# Designing a minibinder against a Prevotellaceae HEPN domain-containing protein

Target sequence: MNSCYANKSDLFIGAAEEINNSTYFYLAVPHSAYYSCFLWMKHLCYSKYGKTENEIKNEVDPTMHGTHEIMAEFIRMRLYDSASKFEEKQRAKEFIAKIGQLKRIRFKADYGEESITITQSMKSIELAKDVLKILKTI

Starting minibinder: SDSDEKSEKILAVFKLLMAVYKLALGDNGPAYKKAKALEKKYQPELEEALEDGDEEAIEKVAESFSRDLMAVFNKEIDDDLR

A model of the two together, with the target as the first chain:
Amino acid sequence: MNSCYANKSDLFIGAAEEINNSTYFYLAVPHSAYYSCFLWMKHLCYSKYGKTENEIKNEVDPTMHGTHEIMAEFIRMRLYDSASKFEEKQRAKEFIAKIGQLKRIRFKADYGEESITITQSMKSIELAKDVLKILKTI
Amino acid sequence: SDSDEKSEKILAVFKLLMAVYKLALGDNGPAYKKAKALEKKYQPELEEALEDGDEEAIEKVAESFSRDLMAVFNKEIDDDLR
């Protein structure tokens, strides 16, 4: 069953792809692609697992800052702990690596002094789709 | 024509960004009001650049609009990504 977060997530990755087809607005692509992943993480945490932000923080590390980092670690723990096969455990590692790469591209796009390249914009969509595929296994 | 089609696509993406941010921010809060002000500021500049066929101006307006719009979003929703 999809939540409002899941529905918004689907819209944002579709928007990222459409924006990326534009010559002039690709700076906004990593932003939309990353937000799609973050919304699906909210869907899992808040709707599927039924947790509050405070409950997630307490299960991960009560001293941790940053909602995005807390949710990512919570999901990593769930992917790793539920895995019985080597291939499944590798999904947890892939998830963290790829969401981290995507976050860095988004950071450069949002706060960098130079524009990002079309290659970095296209990479952000690829990373987001890979992350979403992993998230949707849950 | 191809030129008119290109201009329509660019304006459609400009409007798509506004629709995405309306969805993310809601349509009755101060953050969205700031986003609407950015639309009012940049849309005429973009339309003028498109009419003139000025590639450099189109790029500059699109980049400035995108940066300003993302700044509104980051302050409102994703401030903790700094």

All structures and binding changes here are computed predictions, not measurements.

## Design 1: Leu23Ala + Glu59Gln

Binder Leu23, in helix 1, rests on target Leu11, while Glu59, in helix 3, lies against target Tyr24. For this pair, predicted binding is higher, and it becomes the incumbent.

Ala23 only grazes target Lys8 and Leu11, Gln59 keeps the Tyr24 contact, and the backbone of binder Ala24 gains a hydrogen bond to Lys8. A smaller side chain may let helix 1 settle closer, though either mutation could be responsible.

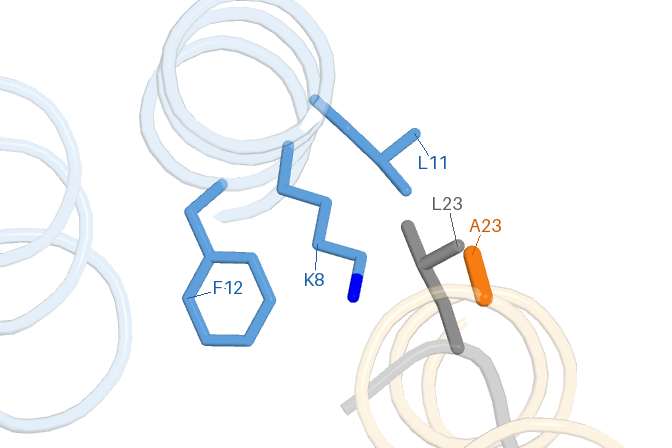
Leu23Ala near target Lys8, Leu11 and Phe12, with the old side chain gray, the new one orange and target residues blue. The close-ups each come from a single predicted structure, whose polar contacts are dashed; the description keeps to bonds found in a majority of the models.

## Design 2: Ala24Pro + Ile58His

Besides bonding to target Lys8, binder Ala24 touches target Phe12. Ile58, in helix 3, meets target Tyr24. Modelled engagement of the target drops sharply, so the incumbent stays.

His58 still reaches Tyr24, but Pro24 makes no steady contact. Proline lacks a backbone NH and disrupts helices, making it the likelier culprit.

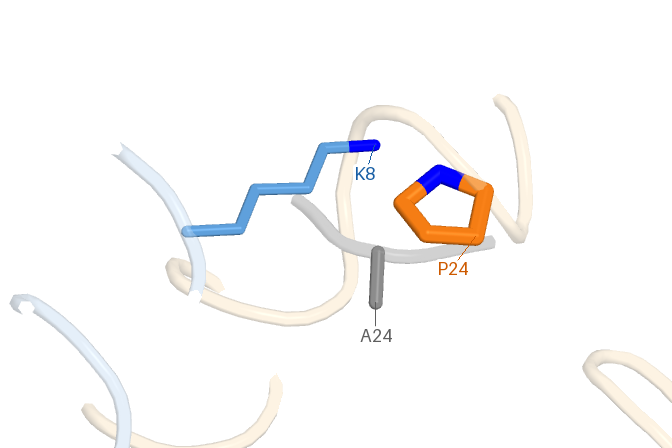
Ala24Pro near target Lys8, with the old binder overlaid on the new pose.

## Design 3: Arg67Asp + Leu81Glu

Binder Arg67, in helix 3, touches target Leu27 and hydrogen-bonds to the backbone of target Ala109, Gly112 and Glu114. Leu81, in the tail, contacts target Phe38 and Thr67. These mutations make predicted binding much weaker, and both are dropped.

Asp67 merely brushes Leu27, and Glu81 has no steady partner. Aspartate cannot replace arginine's reach or hydrogen-bond donors, and glutamate is a poor substitute for a hydrophobic contact, so both may hurt.

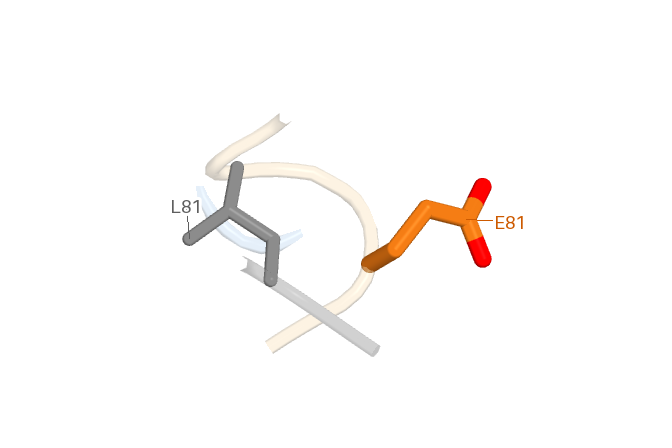
Leu81Glu, with the old binder overlaid on the new pose and no target residue close enough to draw.

## Design 4: Phe14Ile + Ile77Asn

Binder Phe14, in helix 1, skims target Phe25, and Ile77, late in helix 3, leans on target Tyr35. Computed binding is higher, making this the new incumbent.

Ile14 sits more firmly against Phe25. Asn77 keeps Tyr35 and adds a hydrogen bond from its backbone to target His68, while binder Asp78 regains a salt bridge with target Arg106. Better seating at either site could explain the gain.

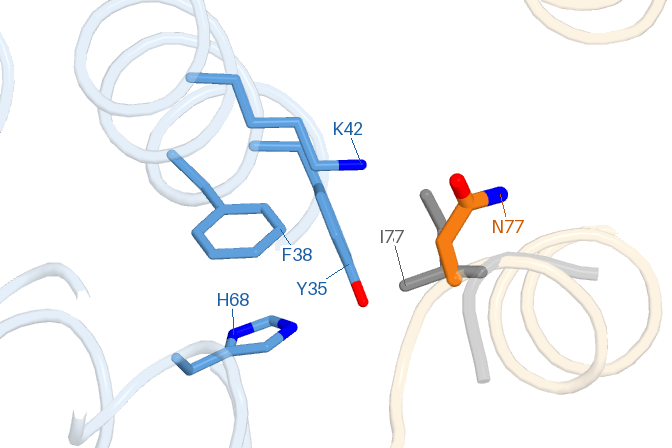
Ile77Asn among target Tyr35, Phe38, Lys42 and His68.

## Design 5: Met70Ile

Binder Met70, in helix 3, spans target Leu27, Ala28, His31 and Asp110. Predicted engagement is essentially unchanged, and methionine stays.

Ile70 loses Leu27 but holds the rest, suggesting that another sizeable hydrophobic residue can do the job.

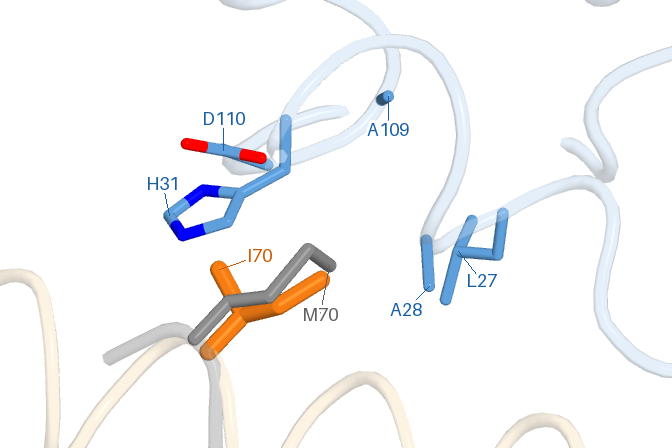
Met70Ile beside target Leu27, Ala28, His31 and Asp110.

## Design 6: Leu16Ile + Ser66Gly

Binder Leu16, in helix 1, touches target Ala15 and Glu18. Ser66, in helix 3, sits loosely by target Phe25, Leu27 and Ala28. The pair weakens modelled binding and is discarded.

Ile16 keeps the same partners and Gly66 makes only faint contact, while binder Glu55 loses target Tyr24. Glycine may loosen the helix without filling any space, but its effect is not isolated.

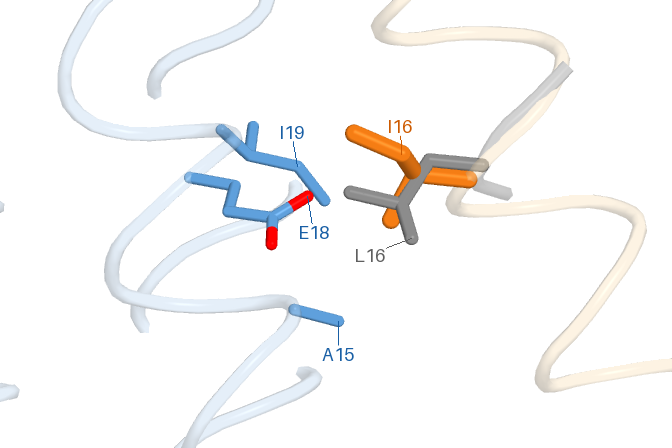
Leu16Ile beside target Ala15, Glu18 and Ile19.

## Design 7: Glu63Met

Binder Glu63, in helix 3, touches target Leu27 and hydrogen-bonds to target Ser115. With methionine here, predicted binding is lower, so glutamate stays.

Met63 lies against Ser115 without the hydrogen bond, and binder Asn77 loses its target contacts farther along. This spot probably suits a polar side chain.

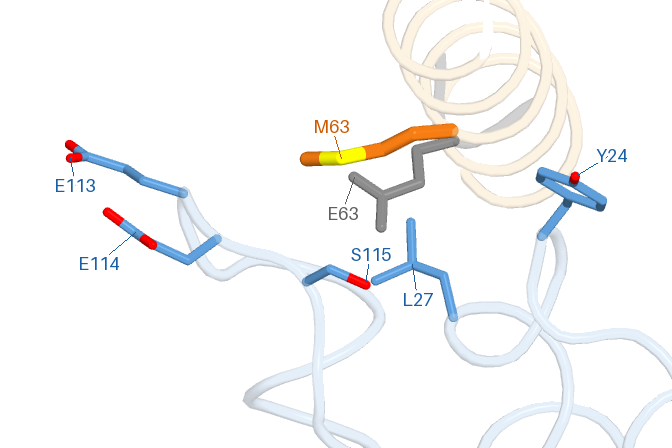
Glu63Met near target Tyr24, Leu27, Glu114 and Ser115.

## Design 8: Tyr21His + Phe65Val

Binder Tyr21, in helix 1, contacts target Phe12 and His31 and hydrogen-bonds to the latter. Phe65, in helix 3, has no steady target contact. Computed engagement wanes, and neither mutation is kept.

His21 retains Phe12 and the hydrogen bond but no longer nestles against His31. Val65 remains off the interface. The smaller ring may fit less well, or losing Phe65 may disturb the binder's own core.

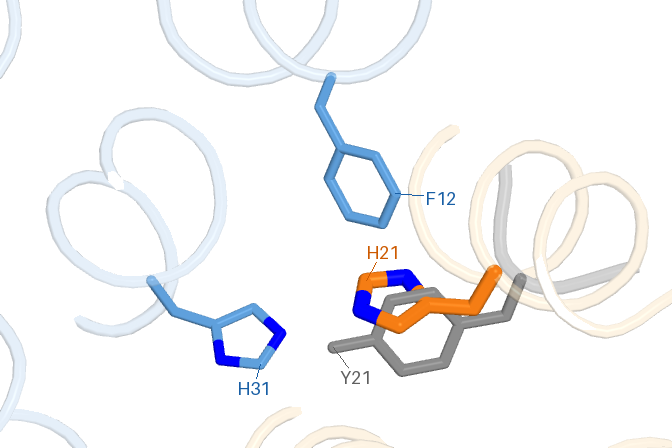
Tyr21His beside target Phe12 and His31.

## Design 9: Met70Phe + Asn74Lys

Binder Met70 covers the patch around target His31. A turn along, Asn74 hydrogen-bonds to target Tyr35, Arg106, Asp110 and Tyr111. The pair leaves predicted binding about the same, and the incumbent stands.

Phe70 keeps its neighbours except Asp110. Lys74 forms a salt bridge with Asp110 but also approaches the positive Arg106, so attraction and repulsion may cancel.

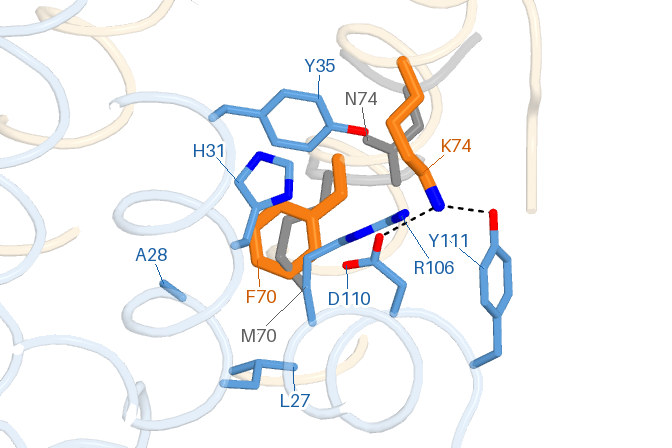
Met70Phe + Asn74Lys among target His31, Tyr35, Arg106, Asp110 and Tyr111.

## Design 10: Val20Phe + Gln59Val

Binder Val20, in helix 1, meets target Phe12, and Gln59 lies against target Tyr24. Modelled binding is lower, so both mutations are set aside.

Val59 still touches Tyr24, but Phe20 trades Phe12 for target Leu11 and Ala15, and binder Val13 and Leu16 lose contacts. The ring may be too bulky for this site.

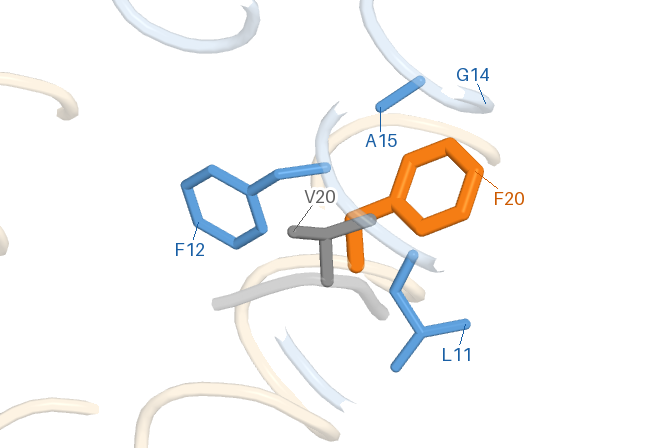
Val20Phe near target Leu11, Phe12, Gly14 and Ala15.

## Design 11: Ile10Leu + Phe73Glu

Binder Ile10, in helix 1, touches target Tyr24 and Phe25. Phe73, in helix 3, sits among target Phe12, His31 and Tyr35. Predicted engagement falls, and the incumbent remains.

Leu10 keeps its partners. Glu73 hydrogen-bonds to His31 and Tyr35 but loses Phe12. Those bonds probably do not repay the cost of burying a charge among aromatic rings.

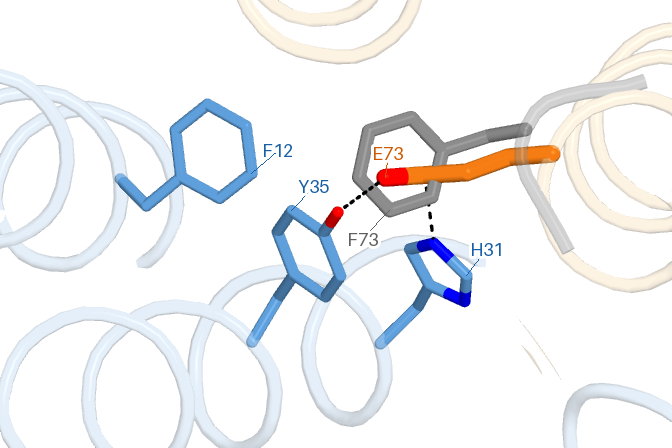
Phe73Glu among target Phe12, His31 and Tyr35.

## Design 12: Ser66Ile

Binder Ser66 makes only glancing contact with target Phe25, Leu27 and Ala28. Isoleucine makes predicted binding stronger, and this becomes the incumbent.

Ile66 presses against Phe25, although binder Ile14 and Leu17 lose that ring. As the only mutation, it earns the credit, probably by filling hydrophobic space that serine and glycine leave empty.

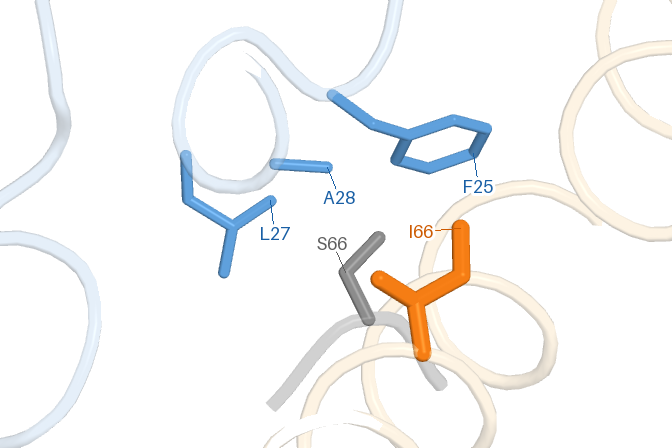
Ser66Ile beside target Phe25, Leu27 and Ala28.

## Design 13: Ile10Val + Ile14His

Binder Ile10 lies against target Tyr24 and Phe25, while Ile14 now has no steady target contact. For this variant, computed binding is far lower, and it is dropped.

Val10 keeps both partners, and His14 just grazes Phe25. Less hydrophobic bulk around that ring may matter, but the contacts do not explain so large a loss.

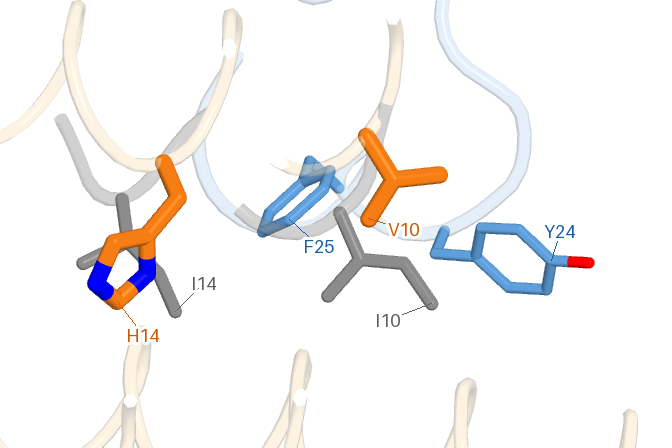
Ile10Val + Ile14His near target Tyr24 and Phe25.

## Design 14: Val13Ile + Val20Thr

In helix 1, binder Val13 touches target Ile19 and Phe25, and Val20 touches target Phe12. Modelled engagement holds steady, so the incumbent is retained.

Ile13 additionally reaches target Ser22 and Tyr24, and Thr20, shaped much like valine, keeps Phe12. Extra contacts need not bring a predicted gain.

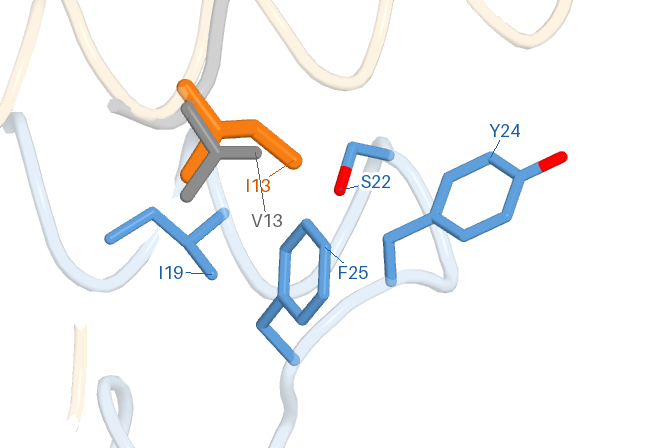
Val13Ile among target Ile19, Ser22, Tyr24 and Phe25.

## Design 15: Ala24Gly + Met70Val

Binder Ala24 holds target Lys8 and Phe12, while Met70 spans target Leu27, Ala28, His31 and Asp110. Shrinking both makes predicted binding weaker, and neither change is kept.

Gly24 has only faint contacts, and Val70 loses Leu27 and Ala28. Valine may be too small where isoleucine sufficed, and glycine may also loosen helix 1.

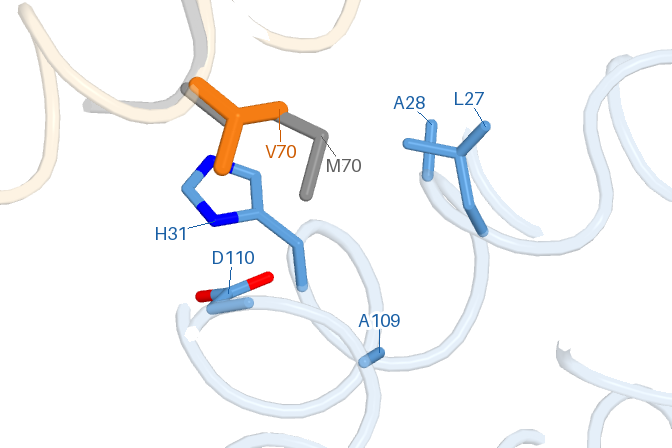
Met70Val near target Leu27, Ala28, His31 and Asp110.

## Design 16: Tyr21Lys

Binder Tyr21 rests against target Phe12 and hydrogen-bonds to target His31. With lysine, computed binding is much lower, so tyrosine stays.

Lys21 preserves the hydrogen bond but loses Phe12. Together with the histidine variant, this suggests that the bond alone is insufficient and that a large aromatic ring suits the site better than a charge.

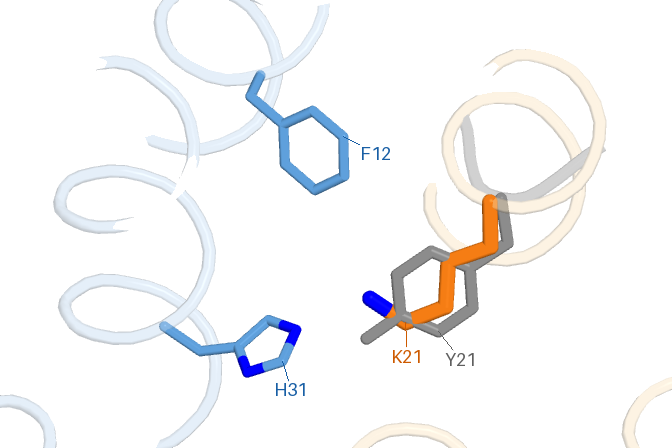
Tyr21Lys beside target Phe12 and His31.

## Design 17: Leu17Ile + Ala37Lys

Binder Leu17, in helix 1, contacts target Ile19. Ala37, in helix 2, has no steady target contact. Predicted engagement is about the same, and the incumbent stays.

Ile17 keeps Ile19 and Lys37 remains off the interface, so the target probably sees little difference.

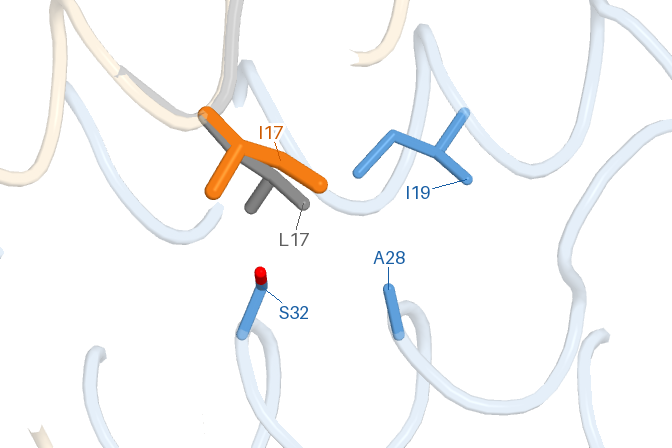
Leu17Ile near target Ile19, Ala28 and Ser32.

## Design 18: Val13Ile + Asn74Asp

Binder Val13 touches target Ile19 and Phe25. Asn74 hydrogen-bonds to target Tyr35, Arg106 and Asp110 and lies against target Tyr111. The pair makes no real difference to modelled binding and is not adopted.

Ile13 again extends to target Ser22 and Tyr24. Asp74 forms a salt bridge with Arg106 but sits near the negative Asp110. This mirrors Lys74: either charge seems to meet both a partner and a repelling neighbour.

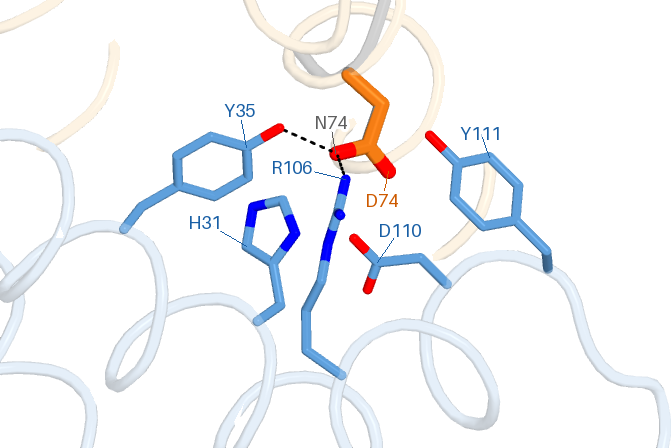
Asn74Asp among target Tyr35, Arg106, Asp110 and Tyr111.

## What this target wants from a binder

The best overall is design 12, carrying Phe14Ile + Leu23Ala + Glu59Gln + Ser66Ile + Ile77Asn. It is predicted to bind far better than the starting design, with a confidently modelled interface.

Final sequence: SDSDEKSEKILAVIKLLMAVYKAALGDNGPAYKKAKALEKKYQPELEEALEDGDEEAIQKVAESFIRDLMAVFNKENDDDLR

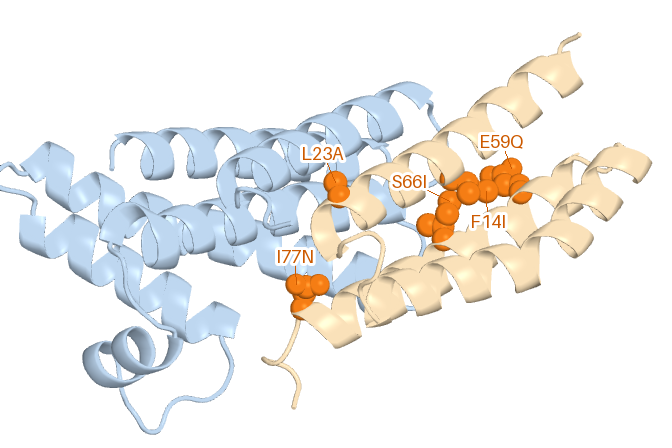
The final complex, with the target pale blue, the binder pale orange and side chains that differ from the start as orange spheres.

The predictions favor hydrophobic cover from binder helices 1 and 3 over target Ile19, Tyr24 and Phe25. Binder Ile10, Val13, Leu17 and Ile66 supply it, with Ile66 the only individually isolated gain. Around target Phe12 and His31, they favor aromatic Tyr21 and Phe73, a compact residue at binder position 20, alanine at 24 and a sizeable hydrophobic residue at 70.

Elsewhere they favor keeping binder Glu63, Arg67 and Leu81, along with Asn77 beside target Tyr35 and Asp78 paired with target Arg106. Neutral Asn74 serves well between target Arg106 and Asp110, where neither charge shows an advantage.

The clearest substitutions to avoid are Tyr21Lys and Glu63Met, each tested alone. Evidence from paired mutations also argues against proline or glycine in the contacting helices, bulk at binder position 20, histidine at 14, and acidic residues at 67, 73 or 81.